# Nanobody mutations at a loop site on serine acetyltransferase

An aspartate beside a patch of valine and isoleucine side chains distinguished this site on the target, serine acetyltransferase from Bacteroidales. All structures and binding outcomes described here were predicted computationally, not measured.

Target sequence: MVVDYKKFQTWHKKSFLSMFFGLPEFRYLFFYRLRINCLIFRILLKPLQFFNCHNLFIGCSDIGGGLFIEHGFSTIVSCAKMGENCMINQQVTIGWKSIIGDNVKIRTGAFIKDRVVIGNDVIIGAGAVVIRDVPPHSIVVGTPARVIKTRNSESEPWVEVG

Starting nanobody: QVQLVESGGGLVQAGGSLRLSCAASGFTVGTYNMAWFRRAPGKEREFVAAIVRYLDVTFYTDSVKGRFTISRDHAKNTVSLQMNSLRPEDTAVYYCAAGDRGSYIESESDADYWGQGTRVTVSA

Predicted starting complex, target first:
Amino acid sequence: MVVDYKKFQTWHKKSFLSMFFGLPEFRYLFFYRLRINCLIFRILLKPLQFFNCHNLFIGCSDIGGGLFIEHGFSTIVSCAKMGENCMINQQVTIGWKSIIGDNVKIRTGAFIKDRVVIGNDVIIGAGAVVIRDVPPHSIVVGTPARVIKTRNSESEPWVEVG
Amino acid sequence: QVQLVESGGGLVQAGGSLRLSCAASGFTVGTYNMAWFRRAPGKEREFVAAIVRYLDVTFYTDSVKGRFTISRDHAKNTVSLQMNSLRPEDTAVYYCAAGDRGSYIESESDADYWGQGTRVTVSA
Repeated sequence: MVVDYKKFQTWHKKSFLSMFFGLPEFRYLFFYRLRINCLIFRILLKPLQFFNCHNLFIGCSDIGGGLFIEHGFSTIVSCAKMGENCMINQQVTIGWKSIIGDNVKIRTGAFIKDRVVIGNDVIIGAGAVVIRDVPPHSIVVGTPARVIKTRNSESEPWVEVG
Repeated sequence: QVQLVESGGGLVQAGGSLRLSCAASGFTVGTYNMAWFRRAPGKEREFVAAIVRYLDVTFYTDSVKGRFTISRDHAKNTVSLQMNSLRPEDTAVYYCAAGDRGSYIESESDADYWGQGTRVTVSA
């Protein structure tokens, strides 16, 4: 929750109250984190998630800190686990029981098939249709998605694959 | 050509610790889903712990959460199960499993390769 807030604040440069009342995706994430981290709220707040007017559904109960959601409308997150410092744009579908690593950025309109594994340090390009696993340190694009760039570590530049 | 060889089993007193190891050959442990299963006397083989390919993401059966830790050693090409606070009900033959189907191993049908097993006995 605090790490999530800092991600949003760094991007939007707004106060907590400004984001809470102005950004439906931030408000959704706030109540999601509250529900997941408090057993009593798990039951009480679950119905409110269905009434979110921005069509954002996070069905994964195990998402690492630092999640950044940009816009978030028409987005379904059905993974079994998601790591730290991920980013999700709008119109994203993350398939049932998929596994998402750390530092994964999922661009507008991307689709991740059920039961697919996405490695750490991955960028999934806009509109990409991911039907197979994506190795760590990769950028994938296309329909079906293919690796177009790799790197050896997060500190190194991306290199095109031949 | 894929082989899994478990080691580290033995007799241990309740409350003690034991570390199981699974040496893999014919593949890199980071590219396969790996798991530990166990078969207690008179029972069916059951899931214990799993580690997801490419990642350090892990899953545990409820009865071992907080006591057991699955990990992978890329340099040695092994998967380990650190078992702490052992109880008599943990007595079983422990099996290493590997597979590349689905996102993780949660049942026997998700695994393609099995070791022969290593016996763990926890005395009261």

Residues are numbered sequentially along each chain, not by an antibody scheme. Each mutant was made from, and compared with, the best nanobody so far, called the reference.

## 1. Serine 103 to isoleucine

Ser103 in CDR3 hydrogen-bonded to the backbones of target Lys97 and Arg115. Isoleucine was predicted to be deleterious. It touched target Ile99 and Arg115 but made neither bond, and several CDR2 contacts disappeared. A larger, nonpolar side chain probably fitted poorly against these polar backbone groups.

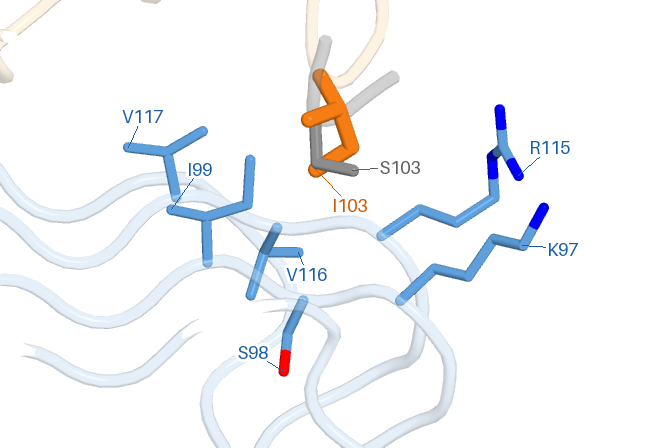
Serine 103 to isoleucine near target Lys97, Ile99 and Arg115, with the old side chain gray, the new orange and target residues blue. Here and below, any dashes link polar atoms that lie close in one sampled model; only those that persist from model to model count as bonds in the text.

## 2. Valine 52 to methionine

Val52 in CDR2 rested against target Ile99 and Val117. The mutation was predicted to be strongly deleterious. The nanobody could no longer be placed reliably, perhaps because methionine was too long for this space.

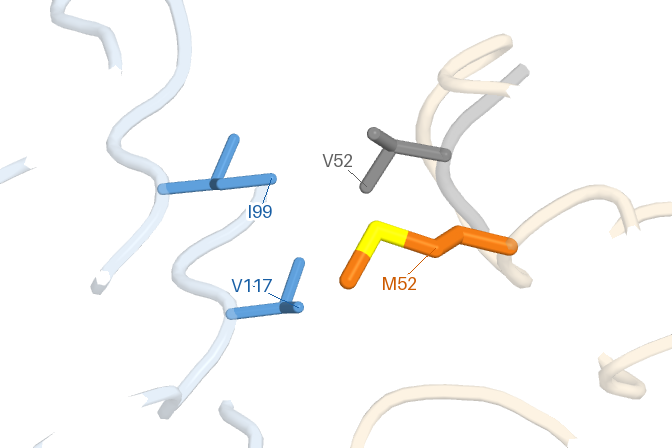
Valine 52 to methionine beside target Ile99 and Val117.

## 3. Arginine 53 to histidine

Arg53 in CDR2 touched target Val117 and formed a salt bridge with Asp133. The predicted effect was neutral. His53 and binder Asn33 both hydrogen-bonded to Asp133, which may have offset the loss of the salt bridge and of some contacts elsewhere.

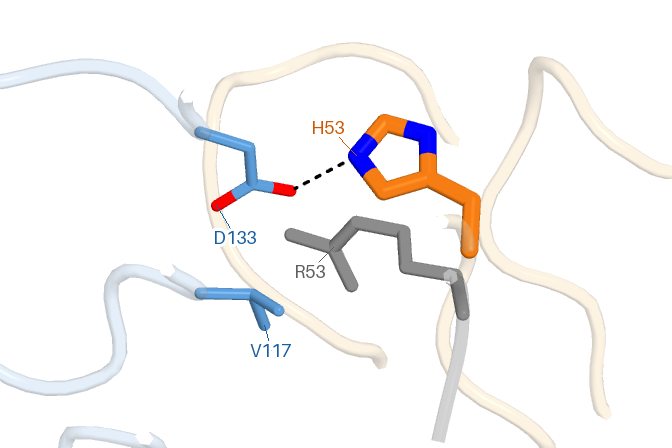
Arginine 53 to histidine near target Val117 and Asp133.

## 4. Leucine 55 to isoleucine

Leu55 in CDR2 lay across target Gly101, Val117 and Gly119. Its isomer was predicted to be neutral. Isoleucine lost Gly101 but kept the other contacts, apparently preserving enough hydrophobic cover.

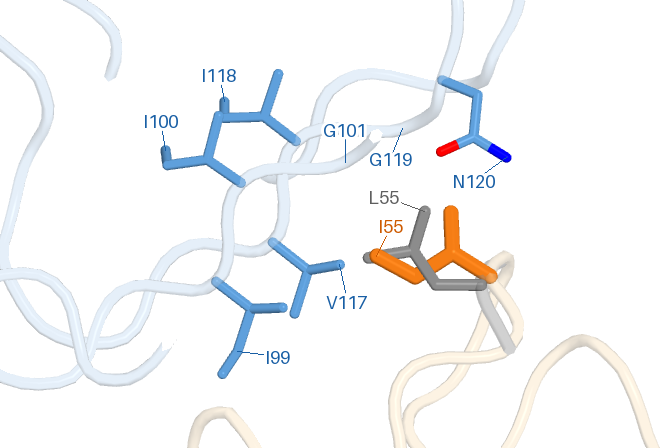
Leucine 55 to isoleucine near target Gly101, Val117 and Gly119.

## 5. Phenylalanine 59 to tryptophan

Phe59 in CDR2 contacted target Lys81 and Ile99. Tryptophan was predicted to be strongly beneficial, and this mutant became the reference. Trp59 kept only the Ile99 contact, and binder Thr58 and Ser103 lost hydrogen bonds. However, binder Arg53 now pressed against target Asp133, and binder Tyr54 reached target Val134 and Pro135. The larger ring may therefore have acted indirectly, by reseating CDR2.

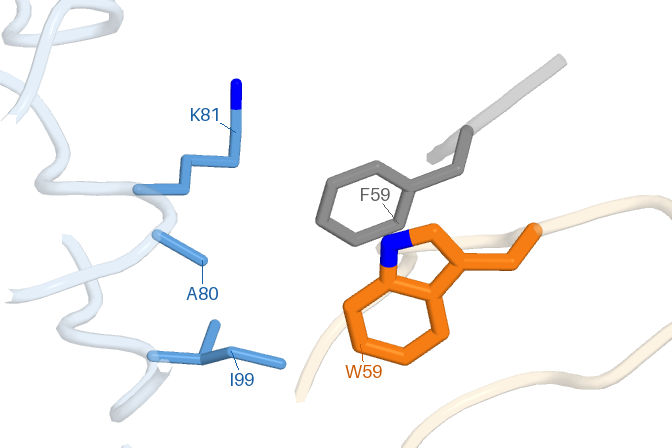
Phenylalanine 59 to tryptophan near target Ala80, Lys81 and Ile99.

## 6. Tyrosine 54 to phenylalanine

Tyr54 in CDR2 lay along target Asp133, Val134, Pro135 and Pro136. Removing its hydroxyl was predicted to be neutral. Phenylalanine retained all these contacts, suggesting that the ring did the work.

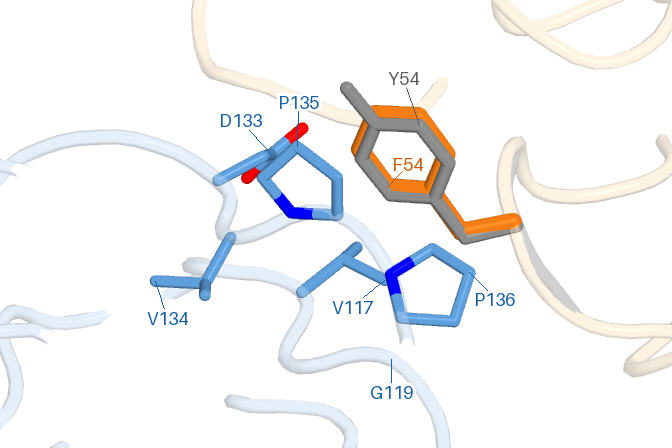
Tyrosine 54 to phenylalanine beside target Asp133 through Pro136.

## 7. Leucine 55 to arginine

Binder Leu55 still covered target Gly101, Val117 and Gly119. Arginine there was predicted to be strongly deleterious, and no dependable binding arrangement emerged. This largely nonpolar surface probably could not accommodate a long, charged side chain.

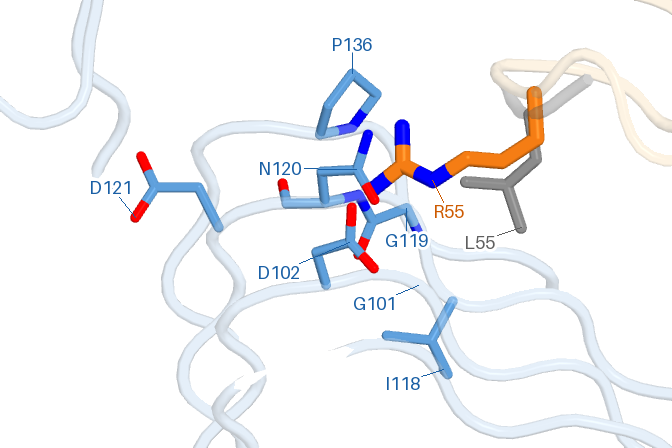
Leucine 55 to arginine, overlaid on the reference pose, near target Gly101, Gly119 and Asn120.

## 8. Glycine 102 to asparagine

Gly102 in CDR3 only grazed target Arg115 and Asp133. Adding a side chain was predicted to be neutral. Asparagine touched target Ile131 and Arg132 and hydrogen-bonded to the Asp133 backbone. The cost of stripping water from its amide may have cancelled these gains.

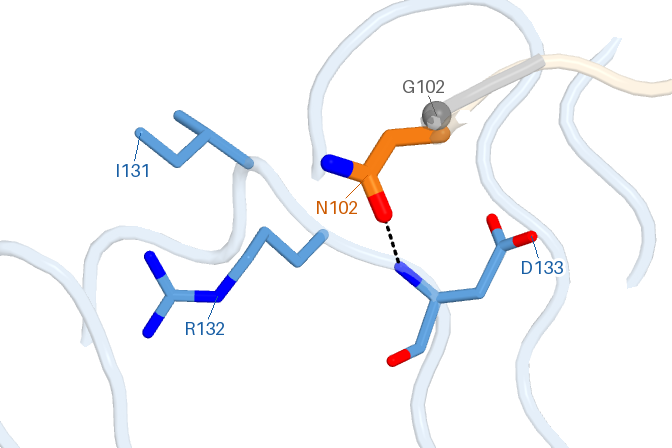
Glycine 102 to asparagine near target Ile131, Arg132 and Asp133.

## 9. Arginine 53 to lysine

Binder Arg53 leaned on target Asp133 and paired with its charge. Lysine was predicted to be deleterious. It kept the salt bridge and added contact with target Val117, but binder Tyr104 lost hydrogen bonds to target Lys97 and Arg115. Binder Asp100 also came close to the like-charged Asp133. These secondary changes may explain why preserving charge was insufficient.

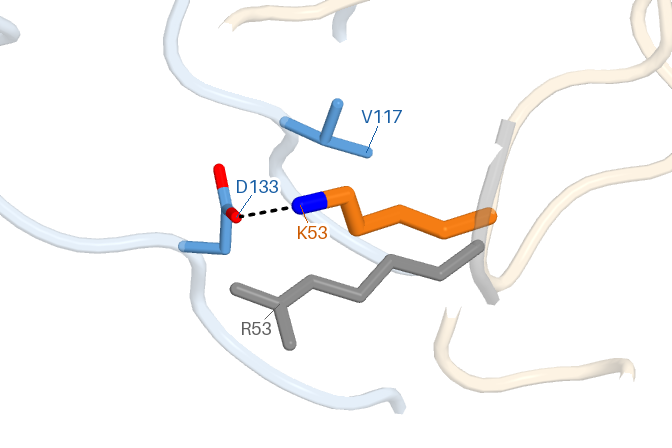
Arginine 53 to lysine beside target Val117 and Asp133.

## 10. Tyrosine 54 to leucine

The ring of binder Tyr54 spanned target Asp133 through Pro136. A deleterious effect was predicted for leucine. It reached only target Val117 and Asp133, the nanobody shifted, and its Tyr104 lost hydrogen bonds. A flat aromatic face probably suited the prolines better than a branched aliphatic group.

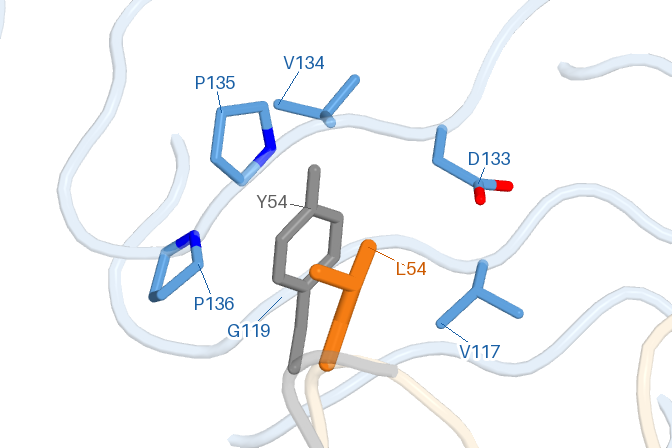
Tyrosine 54 to leucine near target Val117 and Asp133 through Pro136.

## 11. Valine 52 to threonine

In the reference, binder Val52 contacted target Val117. Threonine was predicted to be neutral. It held the same contact amid small rearrangements elsewhere. Given the methionine result, compact shape seemed more important here than strict hydrophobicity.

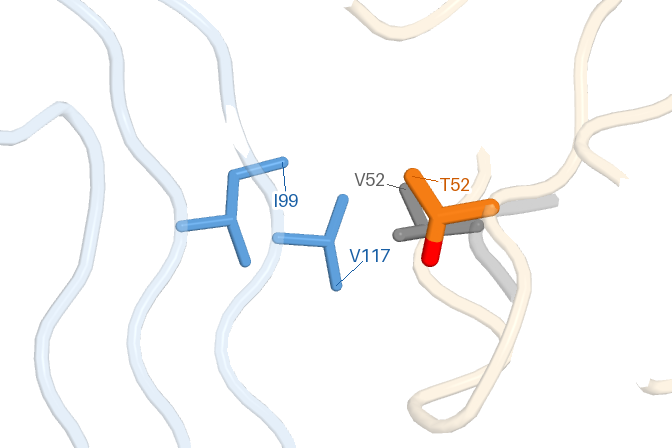
Valine 52 to threonine beside target Ile99 and Val117.

## 12. Asparagine 33 to histidine

Asn33 in CDR1 made only marginal contact with target Asp133. Histidine was predicted to be beneficial and joined Trp59 in the new reference. It hydrogen-bonded to Asp133 and settled against target Val117, which binder Tyr104 no longer touched. The imidazole ring plausibly suited this boundary by offering both a polar nitrogen and a flat packing surface.

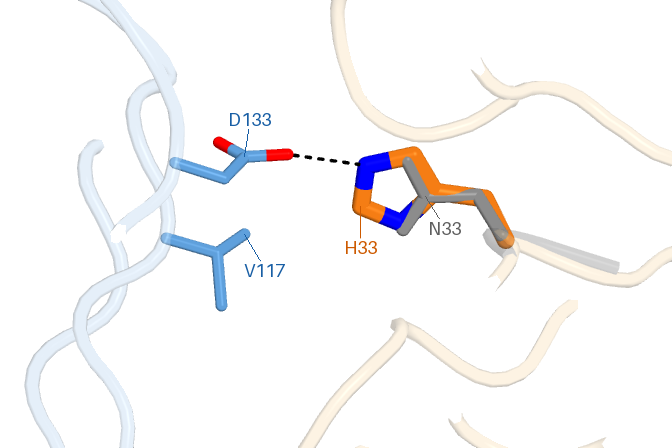
Asparagine 33 to histidine near target Val117 and Asp133.

## 13. Glycine 99 to aspartate

Gly99 in CDR3 had no consistent contact with the target. This mutation was predicted to be neutral. Aspartate made none either, and presumably lay outside the interface.

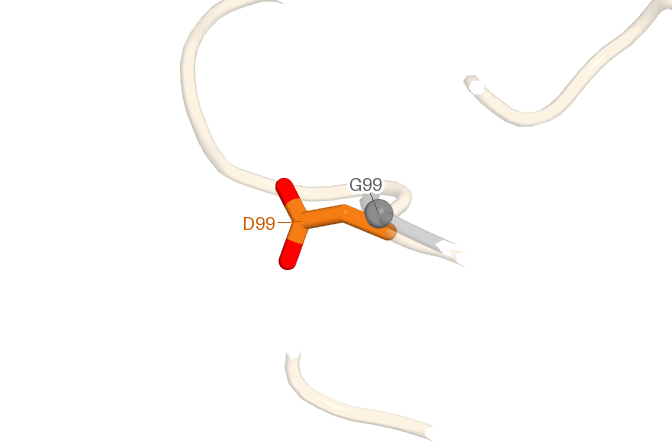
Glycine 99 to aspartate, with no target residue near enough to draw.

## 14. Aspartate 110 to glutamate

Asp110 in CDR3 formed a salt bridge with target Arg115. Lengthening it was predicted to be neutral. Glutamate kept the bridge, suggesting that the flexible arginine could meet either acid.

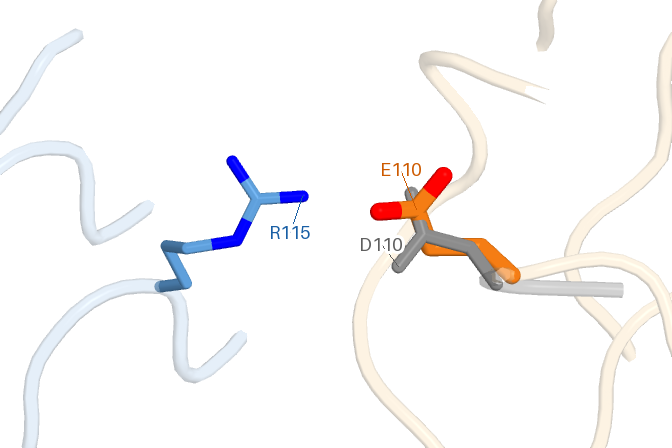
Aspartate 110 to glutamate beside target Arg115.

## 15. Serine 103 to threonine

Binder Ser103 now simply rested against target Arg115. For threonine, the prediction was neutral. It kept that contact and added a hydrogen bond to Arg115. Unlike isoleucine, it remained small and polar, which may explain why it was tolerated.

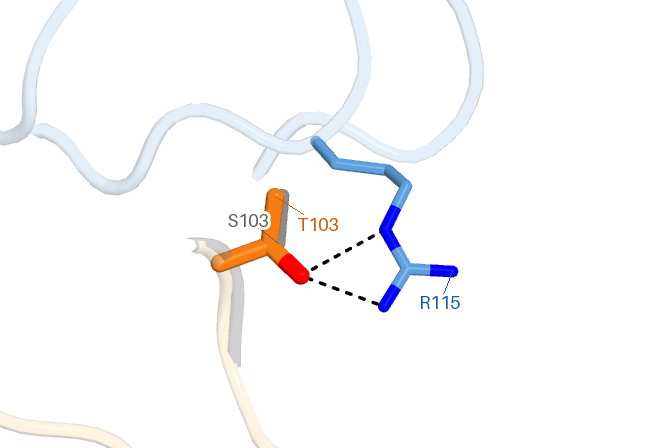
Serine 103 to threonine next to target Arg115.

## 16. Aspartate 100 to glutamate

Asp100 in CDR3 lacked a stable partner on the target. The exchange was predicted to be neutral. Glutamate also found no partner, so the extra length probably left the interface undisturbed.

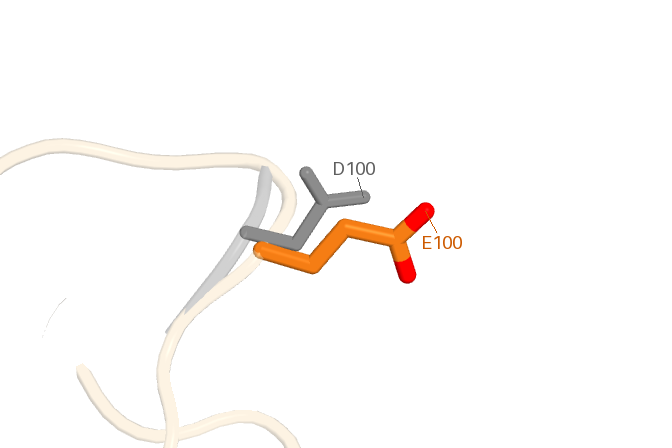
Aspartate 100 to glutamate, with no target residue within drawing range.

## 17. Tyrosine 104 to glutamate

Tyr104 in CDR3 lay against target Ile99 and Arg115, hydrogen-bonding to the target's Lys97 backbone and, through its own backbone, to Arg115. Glutamate was predicted to be strongly deleterious. It scarcely reached Ile99 and Arg115, binder Glu106 lost its salt bridges to Lys97 and Arg115, and binder His33 parted from target Val117. The ring probably anchored CDR3 in a way that an acid could not, despite the positive charges nearby.

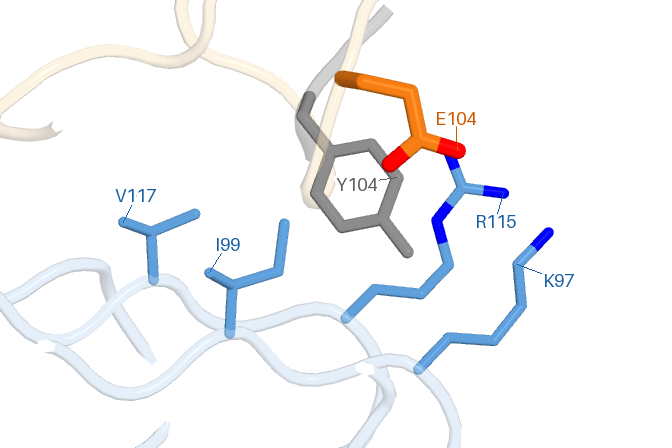
Tyrosine 104 to glutamate near target Lys97, Ile99 and Arg115.

## The final design and the target's preferences

The best design combined phenylalanine 59 to tryptophan with asparagine 33 to histidine. Together these mutations were predicted to be strongly beneficial relative to the start, and the interface was modelled with confidence.

Final nanobody: QVQLVESGGGLVQAGGSLRLSCAASGFTVGTYHMAWFRRAPGKEREFVAAIVRYLDVTWYTDSVKGRFTISRDHAKNTVSLQMNSLRPEDTAVYYCAAGDRGSYIESESDADYWGQGTRVTVSA

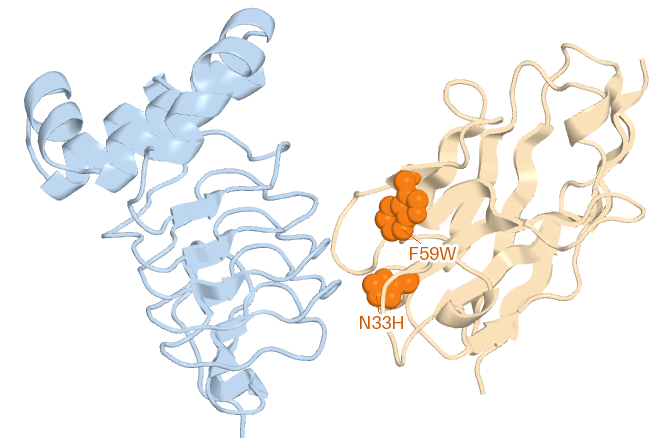
The final complex, with the target pale blue, the nanobody pale orange and its His33 and Trp59 side chains as orange spheres.

The predictions favored covering target Ile99, Val117 and the adjacent glycines with modestly sized side chains: valine or threonine at binder position 52 and leucine or isoleucine at 55, alongside the untested Val57. They also favored aromatic rings, with tyrosine or phenylalanine at 54 against the target's prolines and tyrosine at 104 against target Ile99 and Arg115. Tryptophan was preferred at 59, although it was not among the final direct contacts.

Polar partners completed the interface. Target Asp133 was best met by histidine at binder position 33 and arginine at 53, where histidine had also been tolerated in the starting design. Binder Glu106 paired with target Lys97 and Arg115, and either acid at 110 served Arg115.

Extra hydrogen bonds from binder positions 102 and 103 brought no predicted gain. The predictions disfavored methionine at 52, lysine at 53, arginine at 55, isoleucine at 103, and loss of the ring at 54 or 104.